# Shaping a nanobody against a DUF2188 protein

The surface covered by the starting nanobody combined a hydrophobic patch on the target's strands, a helix bearing aromatic and basic side chains, and acidic loops. The target was a DUF2188 domain-containing protein from Bacilli. All structures and outcomes here were computed rather than measured, so the binding effects may be mistaken.

Target sequence: MADNKNSDDRNQYFQDRAGTDEANFHVVPNDEEGWAVKKEGEDEPELTTGSKSEAVDKAKEMAKEAGTMAIIHNDEGRIEDQENYRQ

Starting nanobody: QVQLQESGGGLVQAGGSLRLSCAASGNIFSGFDMGWYRQAPGKERELVAGITYRGNAVYADSVKGRFTISRDNAKNTVYLQMNSLKPEDTAVYYCAVLFLLTGSSGPDVDYWGQGTQVTVSS

Here is the predicted structure of the unmutated complex.
């Protein structure tokens, strides 16, 4: 039985960050269009594109506006770079 | 590149205490949420405790009141203080960077440490 995933304390942690103005923006690999910009806690990407540089620019723009972080992943999904706009 | 290094595991009698530490790479730590997971033999890895970059903590029900997660951003280190240990706390404990990149249930984690064994004898 997989009931342990439903702990209310763990779910509240994710709700406290996901989809809020504290959410970070990630550049991740995307099989269909190469790269995606994703906001933490959102299913739908903010952008999909074949250009990593376009995804990076968009993620940085959104993170800067939000005052959070842009987190750049490599082809393998690992973090390779970040830009921190938090005060 | 992010690197996480756990320490502090060991063998302890039931009712005892251990303090786990996780040292993280450079500047990547200060903006990230961090967590501790554990995996007992034959079980799936489960989140034990998480701490936001601001220091807000959450806990699994099974450890609430016994475990305390904390962070020291000046040292890029996350701690897990484990008190009143029980044999069912026996597991490999992993430090992780926490994200929520999908809107489904639970965090996407990008990096794990190699883990530290905690064994609680009765």
């Amino acid at each position: 039985m997989a009931d342990n995933k439903n702990s209310d304390d763990r779910n509240q942690y994710f709700q406290d960050r996901a989809g809020t103005d504290e959410a970070n923006f990630h550049v991740v690999p995307n099989d269909e269009e190469g790269w995606a910009v994703k906001k933490e806690g959102e299913d739908e990407p903010e952008l999909t594109t074949g250009s990593k540089s376009e995804a990076v620019d968009k993620a940085k723009e959104m993170a800067k506006e939000a005052g959070t972080m842009a987190i750049i992943h490599n082809d393998e999904g690992r973090i390779e770079d970040q830009e921190n706009y938090r005060q | 590149q992010v690197q996480l290094q756990e320490s502090g595991g060991g063998l302890v009698q039931a009712g005892g205490s251990l303090r786990l530490s996780c040292a993280a790479s450079g500047n990547i730590f200060s903006g990230f949420d961090m967590g501790w997971y554990r995996q007992a033999p034959g079980k799936e890895r489960e989140l034990v405790a998480g701490i936001t970059y601001r220091g807000n903590a959450v806990y699994a029900d099974s450890v609430k009141g016994r475990f305390t997660i904390s962070r020291d951003n000046a040292k890029n280190t996350v701690y897990l203080q484990m008190n009143s240990l029980k044999p069912e706390d026996t597991a490999v404990y992993y430090c992780a960077v926490l994200f929520l990149l999908t809107g489904s249930s639970g965090p996407d984690v990008d990096y794990w440490g190699q883990g530290t064994q905690v064994t609680v004898s009765s």

Each step altered the best design so far, called the reference. Changed residues belong to the binder, and the residues they touch to the target. Numbering is sequential along each chain and follows no antibody scheme.

## Step 1. Phe99 to Ile

Phe99, in CDR3, lay against the target's His26 and Ile79. With Ile there, predicted affinity stayed about where it was. Ile kept both contacts, suggesting that they did not require a ring.

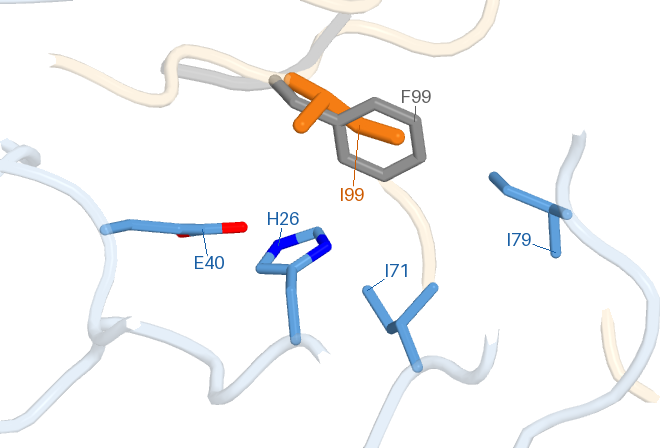
Phe99 to Ile near His26 and Ile79, with the old side chain gray, the new one orange and target residues blue. The close-ups each come from a single predicted structure, whose polar contacts are dashed; the text counts only contacts that most of the models share.

## Step 2. Phe32 to Leu and Leu98 to Ile

Phe32, in CDR1, covered the target's hydrophobic Met69, Ile71 and Ile79, while Leu98, in CDR3, met Tyr13. Computed against the reference, the pair was neutral for binding. Leu32 only grazed the patch and Ile98 rested on Phe14, so one change may have offset the other.

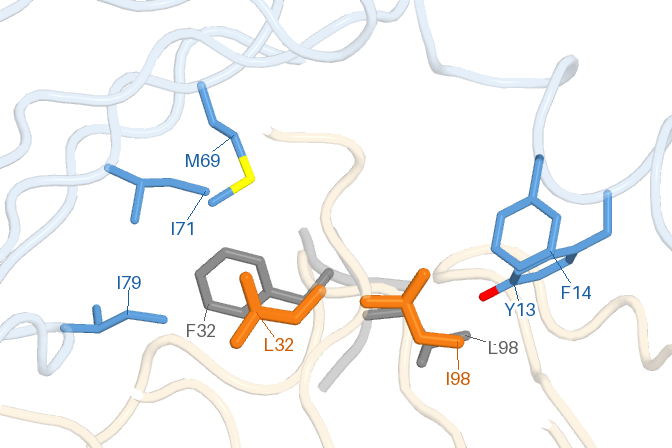
Phe32 to Leu and Leu98 to Ile, with target Tyr13, Phe14, Met69, Ile71 and Ile79.

## Step 3. Thr102 to Gly and Ser104 to Arg

In CDR3, Thr102 brushed the target's Lys38 and Asp43, and Ser104 brushed Asp43. Predicted binding persisted essentially unchanged. The pose shifted and the binder's Pro107 reached Arg10, but Gly102 remained peripheral and Arg104 found no steady partner.

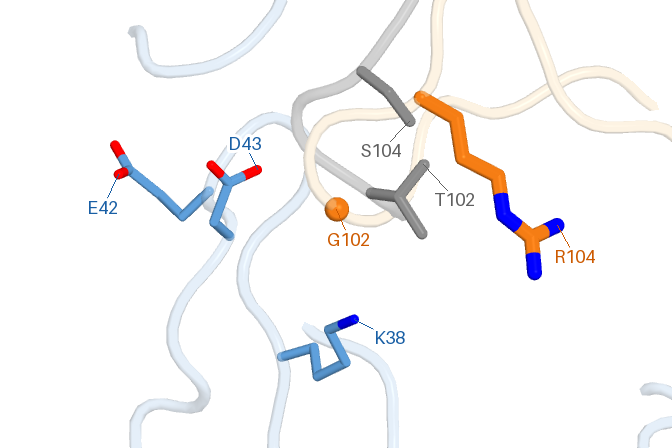
Thr102 to Gly and Ser104 to Arg, with target Lys38, Glu42 and Asp43.

## Step 4. Thr102 to Gln and Asp110 to Leu

Thr102 made only glancing contact, whereas Asp110, in CDR3, lay against the target's Arg78 and Ile79 and hydrogen-bonded to the Ile79 backbone. The modelled interface was plausibly less stable afterward. No reliable pose emerged. Leu cannot make that side-chain bond, but neither change could be blamed individually.

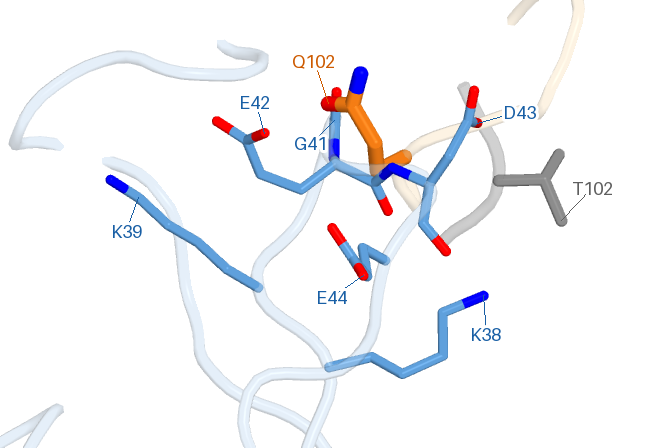
Thr102 to Gln, laid onto the earlier pose, near target Lys38, Glu42 and Asp43.

## Step 5. Thr102 to Ser

Thr102 sat at the fringe of the target's Lys38 and Asp43. The model indicated that Ser left the interface intact. It skimmed the same region, so the threonine methyl group probably contributed little.

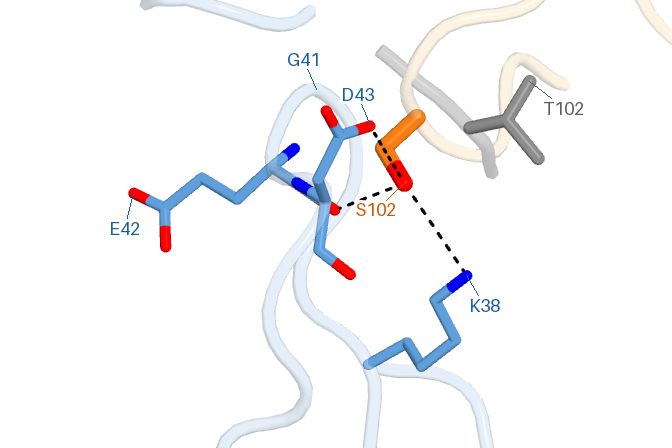
Thr102 to Ser beside target Lys38, Gly41, Glu42 and Asp43.

## Step 6. Asn27 to Ile

Asn27, in CDR1, only grazed the target's Gln82. With Ile, predicted affinity rose, and this variant became the reference.

Ile27 itself was no more engaged, but the pose shifted. The binder's Gly26 backbone hydrogen-bonded to Gln82, its Ile28 reached Met69, and its Leu101 reached Glu40. The branched side chain may have helped indirectly by reseating the loop.

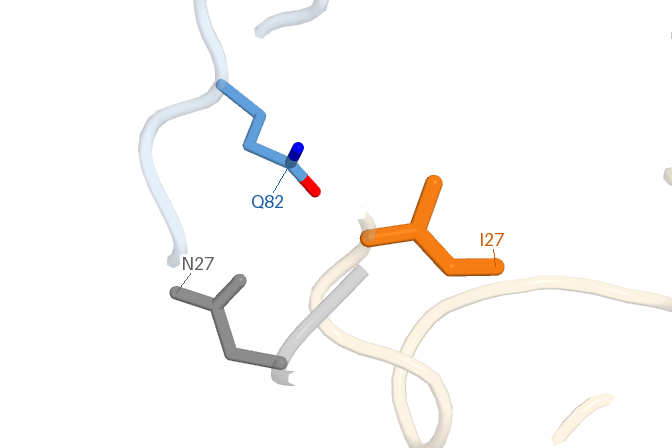
Asn27 to Ile beside target Gln82, with the old binder laid onto the new pose.

## Step 7. Phe99 to Tyr

Phe99 now rested on the target's His26 and His73. The computed effect of Tyr was positive for binding, and the change was carried forward.

Tyr99 kept those contacts and added Glu40, which the binder's Leu101 released, while Leu100 gained packing on the target's Asn11 and Gly41. A hydroxyl-bearing ring may have suited this polar rim.

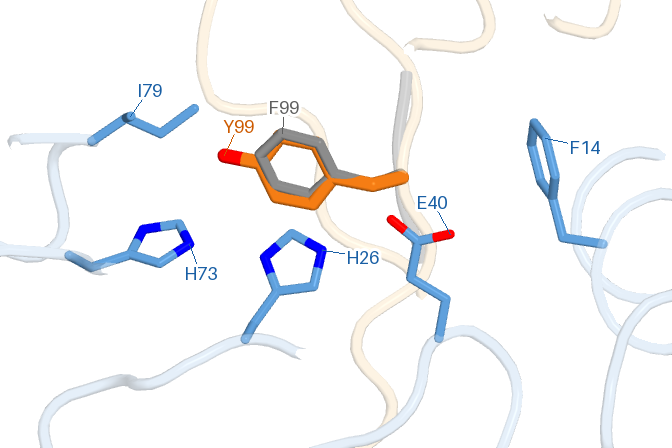
Phe99 to Tyr among target His26, Glu40, His73 and Ile79.

## Step 8. Thr102 to Ser

In this reference, Thr102 hydrogen-bonded to the target's Lys38, Glu42 and Asp43. Predicted binding with Ser remained about the same. Ser102 loosened these contacts, but in a shifted pose the binder's Leu101 backbone bonded to Lys38, perhaps compensating.

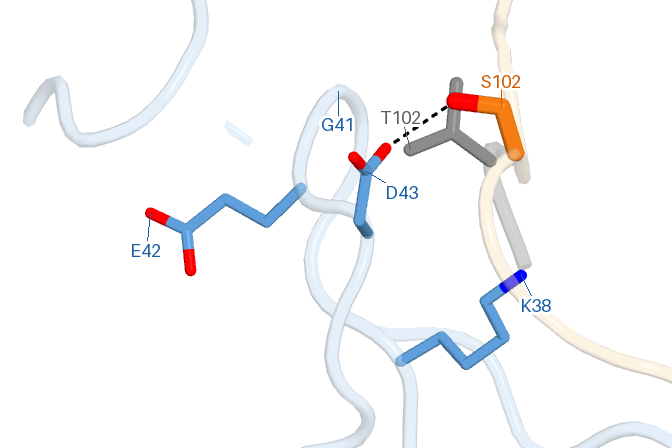
Thr102 to Ser near target Lys38, Glu42 and Asp43.

## Step 9. Ile27 to Ser and Leu101 to Phe

Ile27 by now leaned on the target's Gln82, and Leu101, in CDR3, on His26. The modelled interface became far less stable.

Phe101 added Val28, but Ser27 lost steady contact and the pose moved. The backbone bonds from the binder's Gly26 and Ile28 to Gln82 disappeared, as did Ile28's packing on Met69. Loosening of CDR1 was a likely cause, although either change could have triggered it.

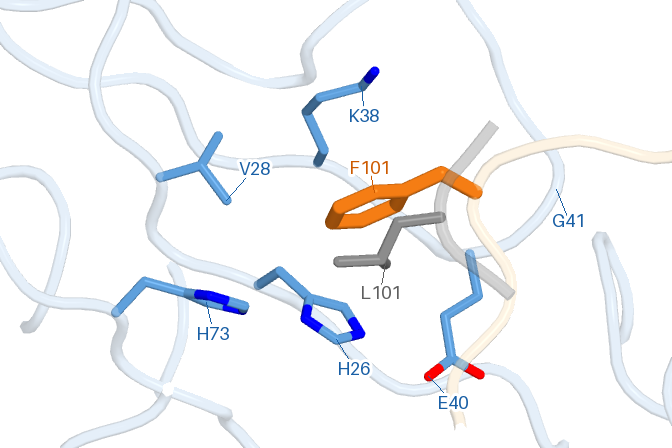
Leu101 to Phe near target His26, Val28 and Glu40.

## Step 10. Phe32 to Gln

Phe32 covered the target's Met69, Ile71, Ile79 and Gln82. According to the model, Gln greatly weakened the interface.

Gln32 hydrogen-bonded to Gln82 but abandoned the hydrophobic patch. The pose shifted, and the binder's Gly31 lost its backbone bond to Asn24. The new polar contact apparently could not replace nonpolar burial.

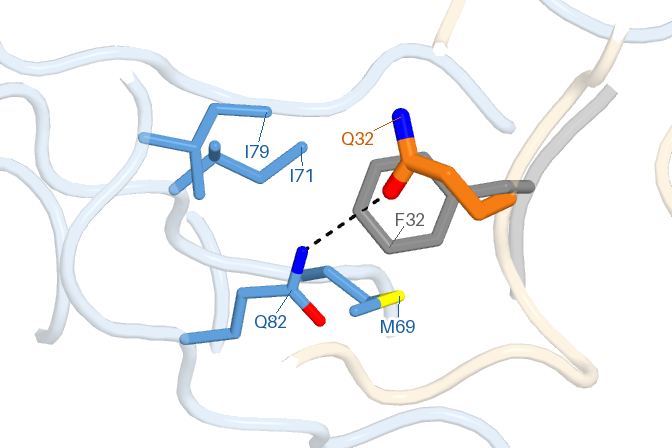
Phe32 to Gln beside target Met69, Ile71, Ile79 and Gln82.

## Step 11. Tyr53 to Arg and Leu98 to Glu

Tyr53, in CDR2, touched the target's Glu22 and hydrogen-bonded to Arg86, while Leu98 rested on Phe14. With both changes, predicted affinity rose, and the pair joined the reference.

Arg53 bonded to the Glu22 backbone and formed a salt bridge with Glu40, and Glu98 formed one with Arg10. Complementary charges probably helped, though their separate contributions were not tested.

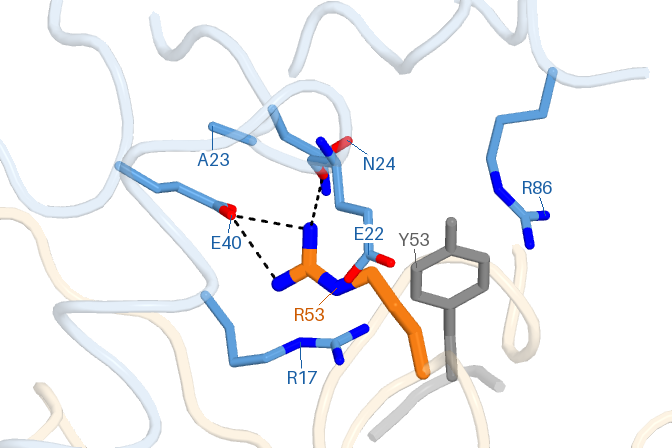
Tyr53 to Arg near target Glu22, Glu40 and Arg86.

## Step 12. Thr102 to Ser

Thr102 now made only faint contact with the target's Asp43. The computed outcome for Ser was flat. It brushed Lys38 and Asp43, again suggesting a tolerant edge position.

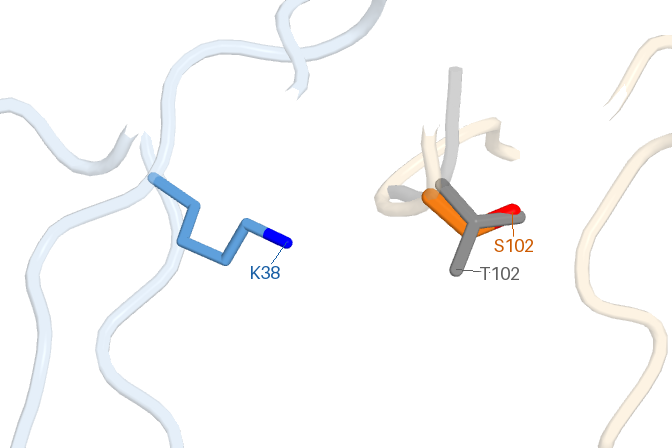
Thr102 to Ser beside target Lys38.

## Step 13. Phe32 to Tyr

Phe32 lay over the target's Met69, Ile71 and Ile79. Relative to the reference, predicted binding held level. Tyr preserved the packing and added a hydrogen bond to Gln82, which apparently was too little to matter alone. Phe32 was retained.

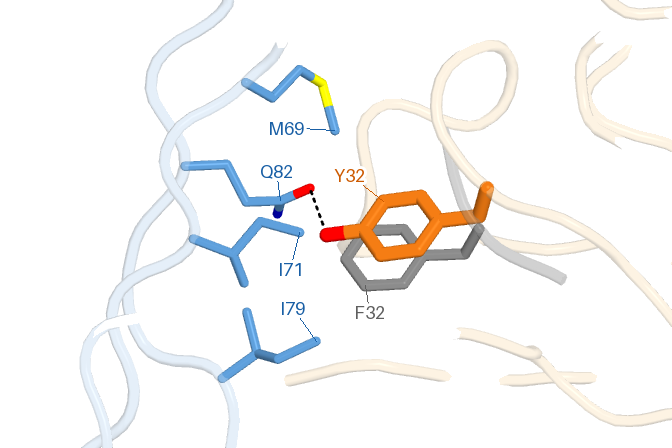
Phe32 to Tyr with target Met69, Ile71, Ile79 and Gln82.

## Step 14. Asp33 to Asn and Leu101 to Trp

Asp33, in CDR1, touched the target's Phe14, and Leu101 touched His26. The resulting interface was predicted to be less stable.

Trp101 still met His26, but Asn33 lost steady contact. In the shifted pose, the binder's Ser30 lost its bonds to the target's Arg86, and Arg53 approached that like charge. Either the added bulk or the removed charge could have been responsible.

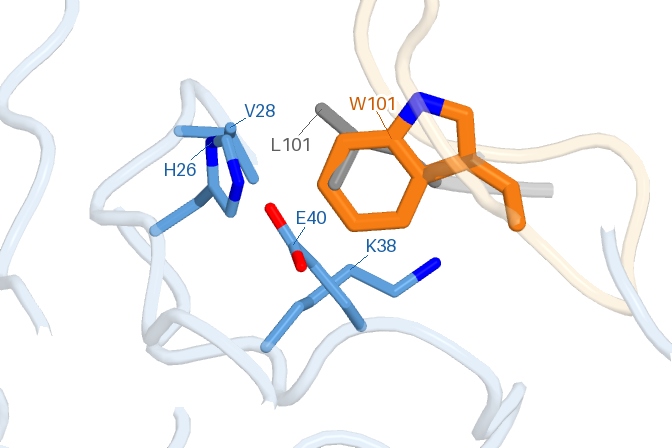
Leu101 to Trp near target His26, Val28, Lys38 and Glu40.

## Step 15. Thr102 to Ser and Ser104 to Arg

Thr102 grazed the target's Asp43, and Ser104 had no steady partner. In the model, the pair left the interface about as strong as before. Both new residues merely brushed Asp43, with no salt bridge from Arg104.

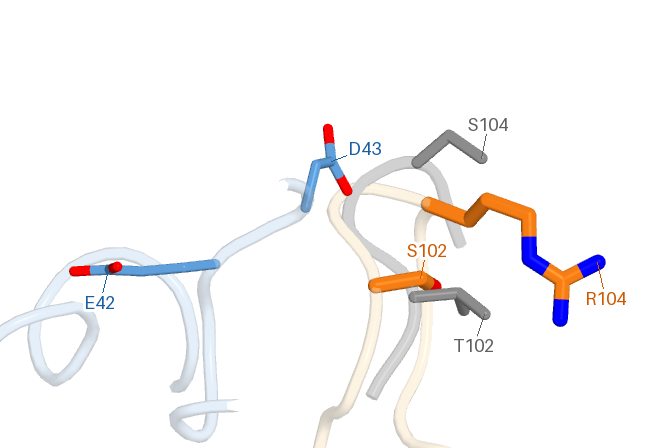
Thr102 to Ser and Ser104 to Arg near target Glu42 and Asp43.

## Step 16. Phe32 to Tyr and Ser104 to Arg

Phe32 still covered the target's hydrophobic patch, and Ser104 remained unengaged. With these changes, predicted affinity rose, and both were carried forward.

Tyr32 again added a bond to Gln82, while Arg104 now lay against Val28. Tyr32 alone had been neutral, as had Arg104 alongside Ser102, so the gain may have required their combination.

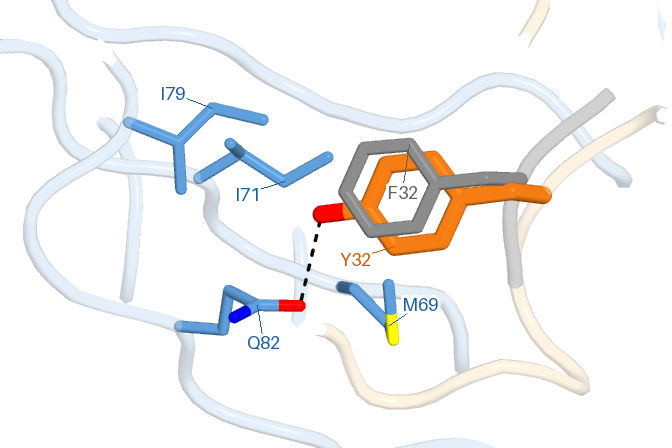
Phe32 to Tyr over target Met69, Ile71, Ile79 and Gln82.

## Step 17. Arg54 to Asn and Tyr99 to Leu

Arg54, in CDR2, formed a salt bridge with the target's Glu22, and Tyr99 contacted His26, Glu40, His73 and Ile79. The computed result was neutral for binding, and the reference stood.

Asn54 hydrogen-bonded to Glu22, and Leu99 retained only His26. New contacts may have compensated, as the binder's Thr52, Leu100 and Gly106 reached Arg17, Glu40 and Asp31, respectively.

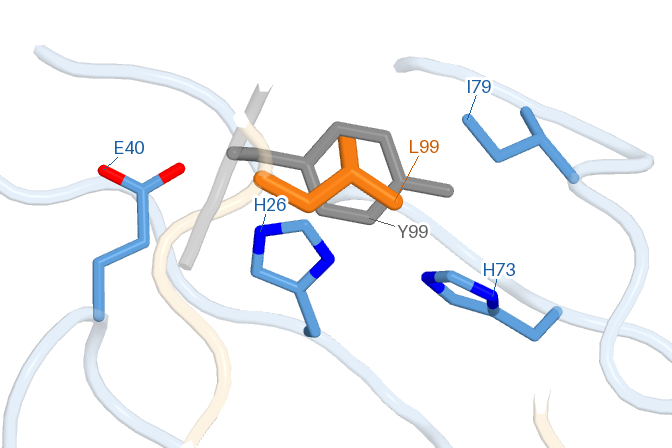
Tyr99 to Leu among target His26, Glu40, His73 and Ile79.

## What the predictions favored

The best design came from step 16 and carried Ile27, Tyr32, Arg53, Glu98, Tyr99 and Arg104. It was predicted to bind far better than the start, with a confidently modelled interface.

Final nanobody: QVQLQESGGGLVQAGGSLRLSCAASGIIFSGYDMGWYRQAPGKERELVAGITRRGNAVYADSVKGRFTISRDNAKNTVYLQMNSLKPEDTAVYYCAVEYLLTGRSGPDVDYWGQGTQVTVSS

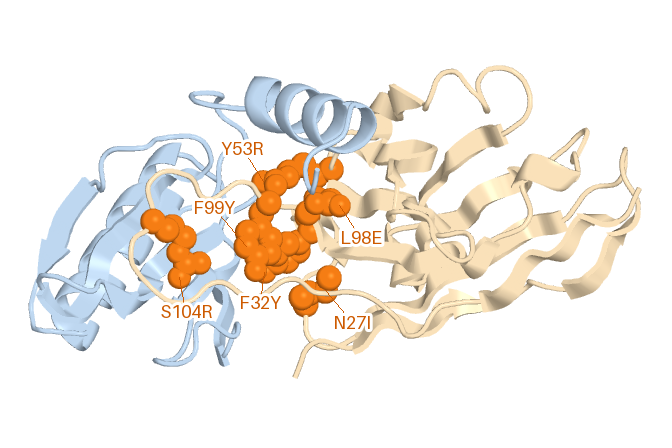
The final complex, with the target pale blue, the binder pale orange and side chains differing from the start as orange spheres.

The predictions favored covering the target's Met69, Ile71 and Ile79 with a hydrophobic side chain at binder position 32, Tyr in the best design. Beside it, Ile27 accompanied a CDR1 backbone bonded to the target's Gln82. The target's His26 accepted several side chains at position 99, with Tyr preferred over Phe and also reaching Glu40.

Arg53, facing the target's Glu22 and Glu40, was favored together with Glu98, although the final model showed Glu98 against Phe14 without its earlier salt bridge. Arg104 against the target's Val28 was favored only alongside Tyr32. Position 102 tolerated small residues.

The clearest thing to avoid was polar Gln at position 32. The predictions also disfavored Ser27 with Phe101, Asn33 with Trp101, and Gln102 with Leu110. Those changes came only in pairs, so keeping Leu101, Asp33 and Asp110 was the cautious choice.